The surface this nanobody covers is a patch of hydrophobic side chains from neighboring helices, bordered by loops rich in charged residues. It belongs to a transcription factor TFIIB cyclin-like domain-containing protein from apple (Malus domestica). All the complexes here are computer models, so every binding outcome is a prediction, not a measurement.

Target sequence: MVKVLKEELELGSKATDAGDLWRRYCSNLGMNSIQDRRAVEETLKNLVKLDIRRSPTSVVAAVLYMIVKLASNGKTVEDVQQETGAAVGTIKSTYKEIYLYSSTIIPNWYCKYLEDLKKLNSH

Starting nanobody: QVQLVESGGGLVQAGDSLTLSCAASGRTSSISRMGWFRQHPGKEREFVASISWWVDVTYYADSVKGRFTISRDDVKNMVYLQMNSLKPEDTAVYYCAASEWFTARLGPEDFDYWGQGTQVTVSS

The predicted pose of the binder on its target:
């Protein structure tokens, strides 16, 4: 009873619902920079232009998994499962599908940003 | 699983504006996108506009670009179609539709849930 009411109130009380949810996932997965969050958003925008035929939860989880791998921040597919609720098998199969489009969906500026960060950290 | 209810249809004059509303209820977390289709008398349903639920990506049929604007209110689970500069050719039954899939396809077969439709009549 209380759990169901709380879930309904959280959905009704937020300034956004689906958009706010992926931003919360980003924070909990260590994507605190505006660049990481922009990369997730732009990748999702590029994906909605494709025919993926997967649930939105699966696609968001797979994108988060893709970005944590690029950023090398130590998060695992199990961490993505814990945050999103998507099963590991679903995350991996959806990731495999969207990986075929990675050069199209991931913003070029983000790859350059990560290279510049690694260059700074090498000092 | 998802129920859609349209409102806001009616009879207007050419050049007028009208706003259609669609309320979504049920398992709305499964929605990937929502949109509007219309059906002219004796014709098949045709795409009008769509909006992605998780990001702000919109699509419009060429016949309505610049005149119609689709928008959403995430808090109320509402989608709106603002129709400006209405023409007699816009006379149709307008249907709200929703899809669970991350897809760019815009055919009626690519949407999973449908409202009952609301009549829009534009007199000359």

Numbering runs sequentially along each chain, without an antibody scheme. Each variant is compared with the template, meaning the best design so far.

F102W, in CDR3, is predicted to strengthen binding. The binder's Phe102 lies among target Leu47, Val48, Ile52, Pro56 and Val59, with backbone hydrogen bonds to Ile52 and Arg54. Tryptophan keeps all of these, reaches Leu44, and adds hydrogen bonds to the backbones of Leu47 and Arg53. The larger ring probably fills the hollow better, and it carries an NH donor that phenylalanine lacks. Although binder Val55 loses target Val48 and binder Trp101 loses target Arg53, this variant becomes the template.

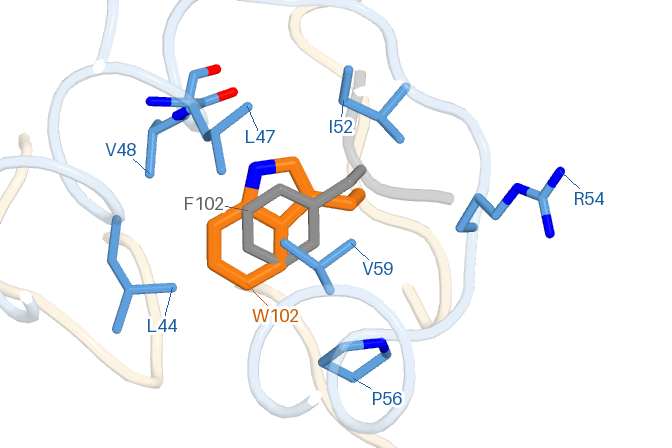
F102W with the old side chain in gray, the new one in orange, and target residues including Leu44, Leu47 and Ile52 in blue. These views use one predicted model apiece and draw its polar contacts as dashes; the text goes by what most predictions agree on, which may be fewer bonds.

With V55S, in CDR2, the nanobody is predicted to bind more weakly. Valine touches target Leu44 and Lys45, whereas serine keeps only Lys45, and the binder's Trp102 loses Leu44 as well. A small polar side chain seems a poor cover for this nonpolar spot, so valine stays.

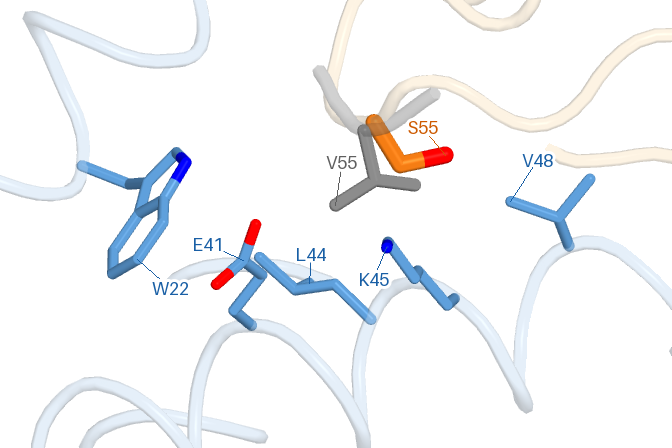
V55S beside target Leu44, Lys45 and Val48.

V55W is predicted to weaken binding sharply. The model no longer places the binder reliably, so there are no new contacts to interpret. Tryptophan is plausibly too bulky for the space valine occupies against target Leu44 and Lys45, and it is not kept.

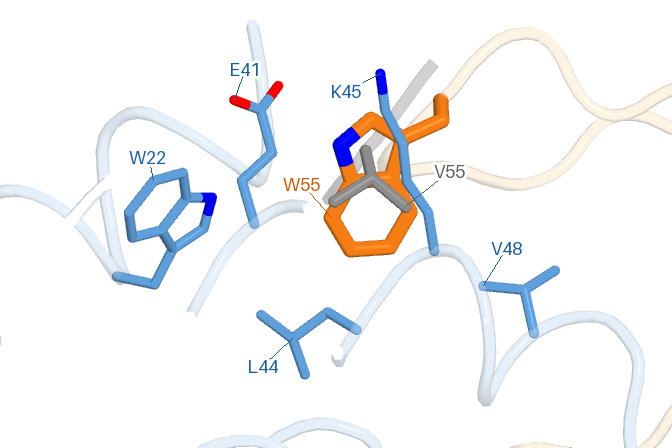
V55W with target Trp22, Glu41, Leu44 and Lys45.

Y59R, also in CDR2, leaves predicted binding about the same. Tyrosine only grazes target Val48 and Lys49, and arginine does likewise. The position appears too peripheral for the added charge to matter, and the template is unchanged.

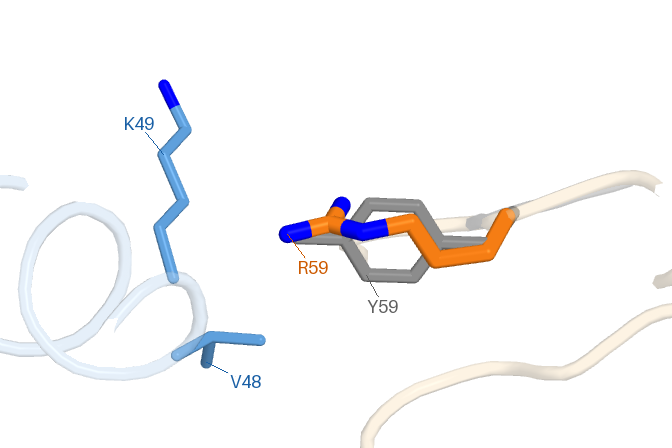
Y59R near target Val48 and Lys49.

For S30G, in CDR1, no real change in binding is predicted. Serine and glycine both make only glancing contact with target Pro56, which suggests the hydroxyl contributes little. Serine remains.

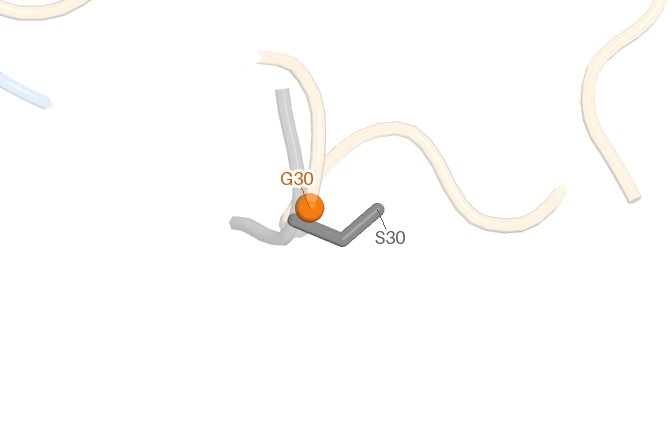
S30G, with no target residue near enough to draw.

The CDR1 replacement R27K is predicted to bind about as tightly as the template. Both side chains are positive, and neither holds a lasting contact with the target in these models. The template keeps arginine.

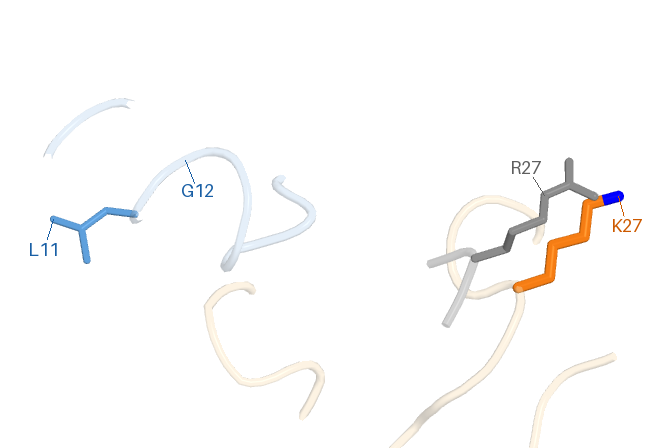
R27K with target Leu11 and Gly12.

I31L makes no appreciable difference to predicted binding. Either isomer at this CDR1 position just brushes target Pro56, so moving the branch point has little to act on. Isoleucine stays.

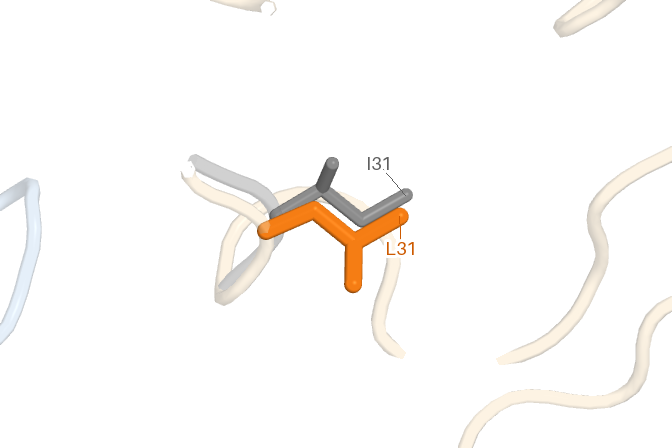
I31L, with no target residue within drawing range.

S29L, in the same loop, is predicted to bind more tightly. Serine hardly meets target Pro56, while leucine settles against Thr16, Ala18 and Leu21. The likely benefit is that a longer, nonpolar side chain covers hydrophobic surface that serine cannot. Leu29 joins Trp102 in the template.

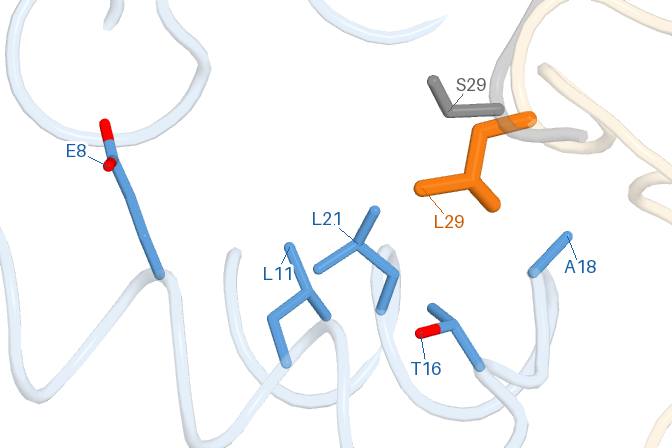
S29L alongside target Thr16, Ala18 and Leu21.

Predicted binding holds roughly steady with S30P. Proline skims target Pro56 and Thr57, where serine skims only Pro56, and the binder's neighboring Leu29 loses Ala18 and Leu21. The contacts do not explain why that loss costs so little. The replacement is not carried forward.

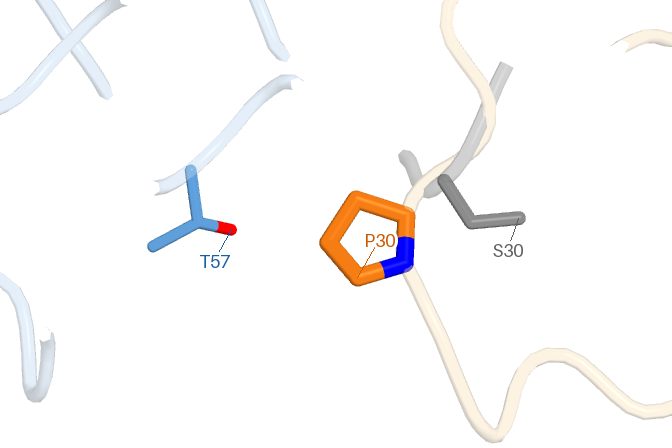
S30P near target Thr57.

V55W, now made on the template containing Leu29, is again predicted to bind much more weakly. Valine's contacts with target Leu44 and Lys45 give way to a complex that cannot be modeled with confidence. Together with the serine result, this suggests a site suited to a compact hydrophobic residue, and valine is retained.

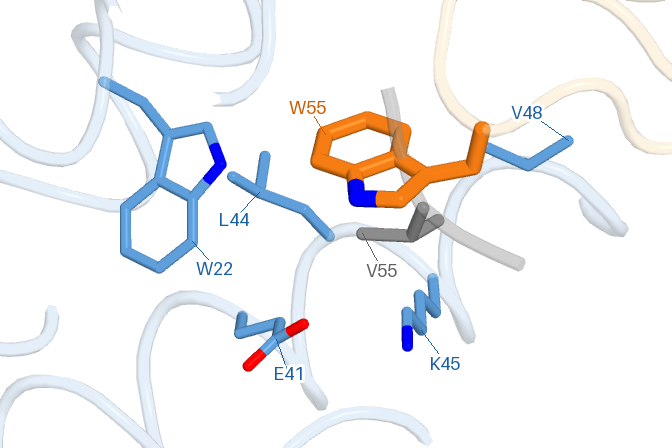
V55W on the newer template, with target Trp22, Leu44 and Lys45.

L29I is predicted to neither strengthen nor weaken binding noticeably. Isoleucine holds on to target Leu21 but gives up leucine's contacts with Thr16 and Ala18. Having an aliphatic side chain here may matter more than its exact fit. The template keeps leucine.

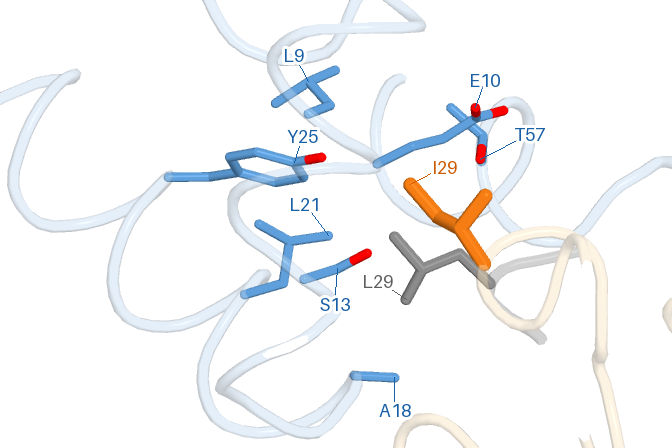
L29I with target Glu10, Ala18, Leu21 and Tyr25.

With Y59S, predicted binding is essentially unchanged. Tyrosine's faint contact with target Val48 and Lys49 disappears, and serine finds no regular partner. As with arginine, the implication is that little rests on this side chain, and Tyr59 remains.

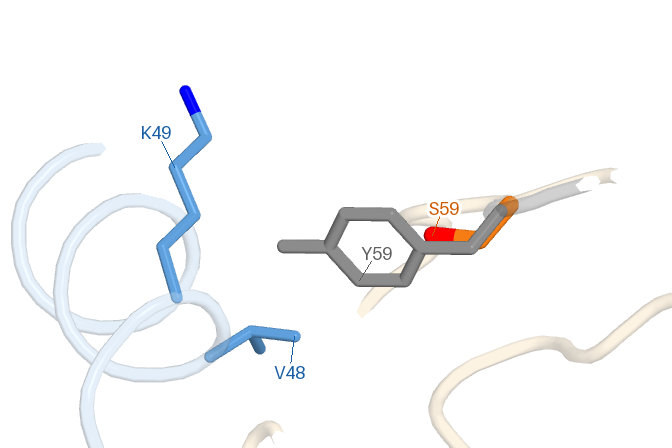
Y59S with target Val48 and Lys49.

T103H, in CDR3, comes out level with the template in predicted binding. Threonine hydrogen-bonds to target Asp51, whereas histidine simply leans against it, and the binder's Ala104 loses its contact with target Leu50. The ring's contact may offset those losses, but threonine stays.

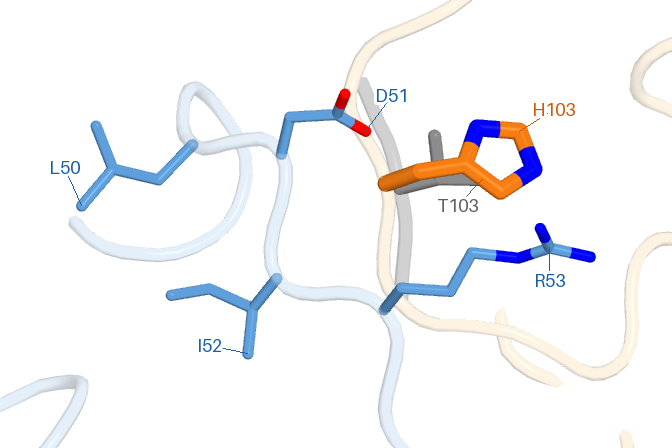
T103H beside target Leu50, Asp51 and Ile52.

A104Y, at the next CDR3 position, is predicted to bind much as the template does. Alanine rests against target Lys49 and Leu50. Tyrosine keeps both, adds Asp51 and makes a backbone hydrogen bond with Leu50, while binder Thr103 also presses against Asp51. There is evidently room for a large ring, but the extra contacts bring no predicted gain and it is not adopted.

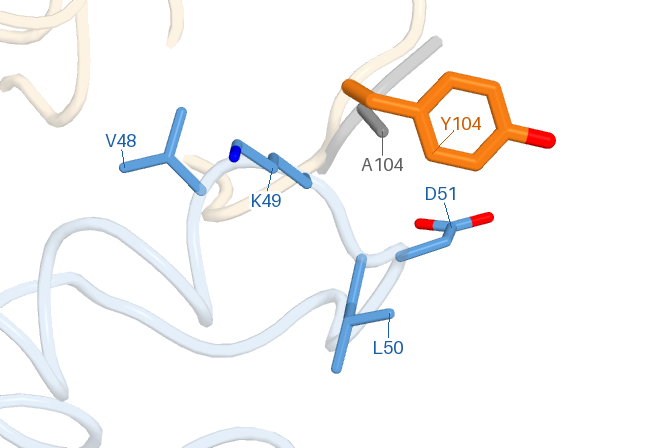
A104Y against target Lys49, Leu50 and Asp51.

W54F, in CDR2, is predicted to weaken binding. Tryptophan spans target Ala18, Leu21, Trp22, Pro56 and Val60. Phenylalanine keeps Ala18, Pro56 and the backbone hydrogen bond to Trp22, but no longer lies against Leu21, Trp22 or Val60. Binder Trp53 picks up Ala18, apparently without making up for the smaller ring's poorer coverage. Trp54 stays.

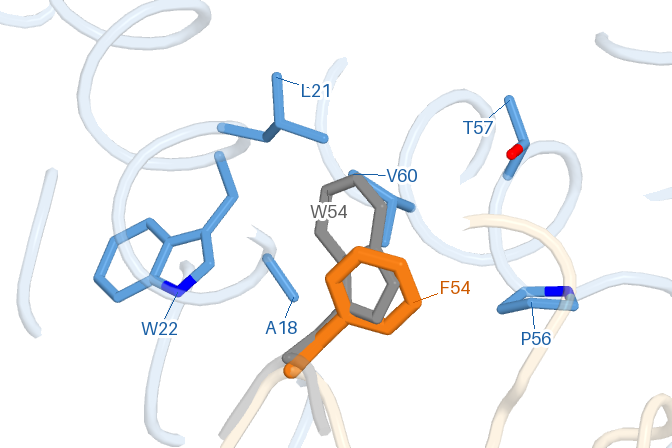
W54F among target Ala18, Leu21, Trp22, Pro56 and Val60.

Tighter binding is predicted for A104G. Glycine gives up alanine's nonpolar contacts with target Lys49 and Leu50 and forms a backbone hydrogen bond with Leu50, while binder Thr103 closes against Asp51. The tyrosine variant has both features without a predicted gain, so they cannot be the whole explanation. Glycine may let the loop adopt this arrangement with less strain. This variant becomes the template.

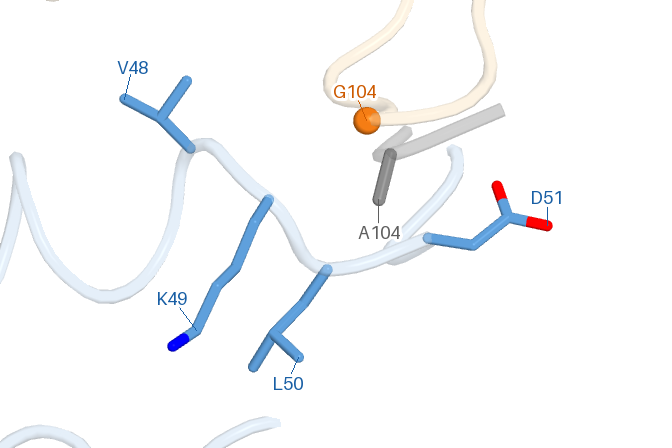
A104G beside target Lys49, Leu50 and Asp51.

The best design overall combines F102W, S29L and A104G. It is predicted to bind much more tightly than the starting nanobody, and its interface is modeled with confidence.

Final nanobody: QVQLVESGGGLVQAGDSLTLSCAASGRTLSISRMGWFRQHPGKEREFVASISWWVDVTYYADSVKGRFTISRDDVKNMVYLQMNSLKPEDTAVYYCAASEWWTGRLGPEDFDYWGQGTQVTVSS

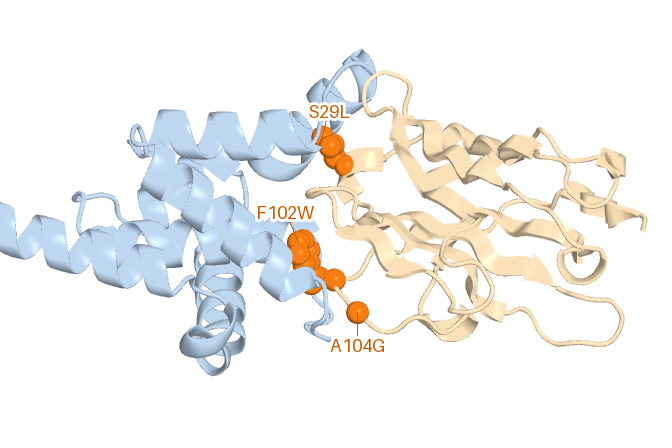
The final complex, with the target in pale blue, the binder in pale orange and the side chains that differ from the start as orange spheres.

For this target, the predictions favor large aromatic side chains at two binder positions. Trp102 occupies the hollow lined by target Leu44, Leu47, Val48, Ile52, Pro56 and Val59, and Trp54 covers Ala18, Leu21, Trp22, Pro56 and Val60. Phenylalanine does less well at both. Binder position 55 calls for a compact hydrophobic residue such as valine, so avoid serine and especially tryptophan there. Position 29 favors leucine or isoleucine reaching toward target Leu21.

Along the target loop from Leu50 to Arg54, the models favor backbone hydrogen bonding from CDR3, with glycine preferred at binder position 104 and nothing gained from bulk. The replacements tried at binder positions 27, 30, 31, 59 and 103 make little predicted difference, although the final model does show binder Arg27 in a salt bridge with target Glu7 and binder Tyr59 against target Val48, so those may matter more in the finished design.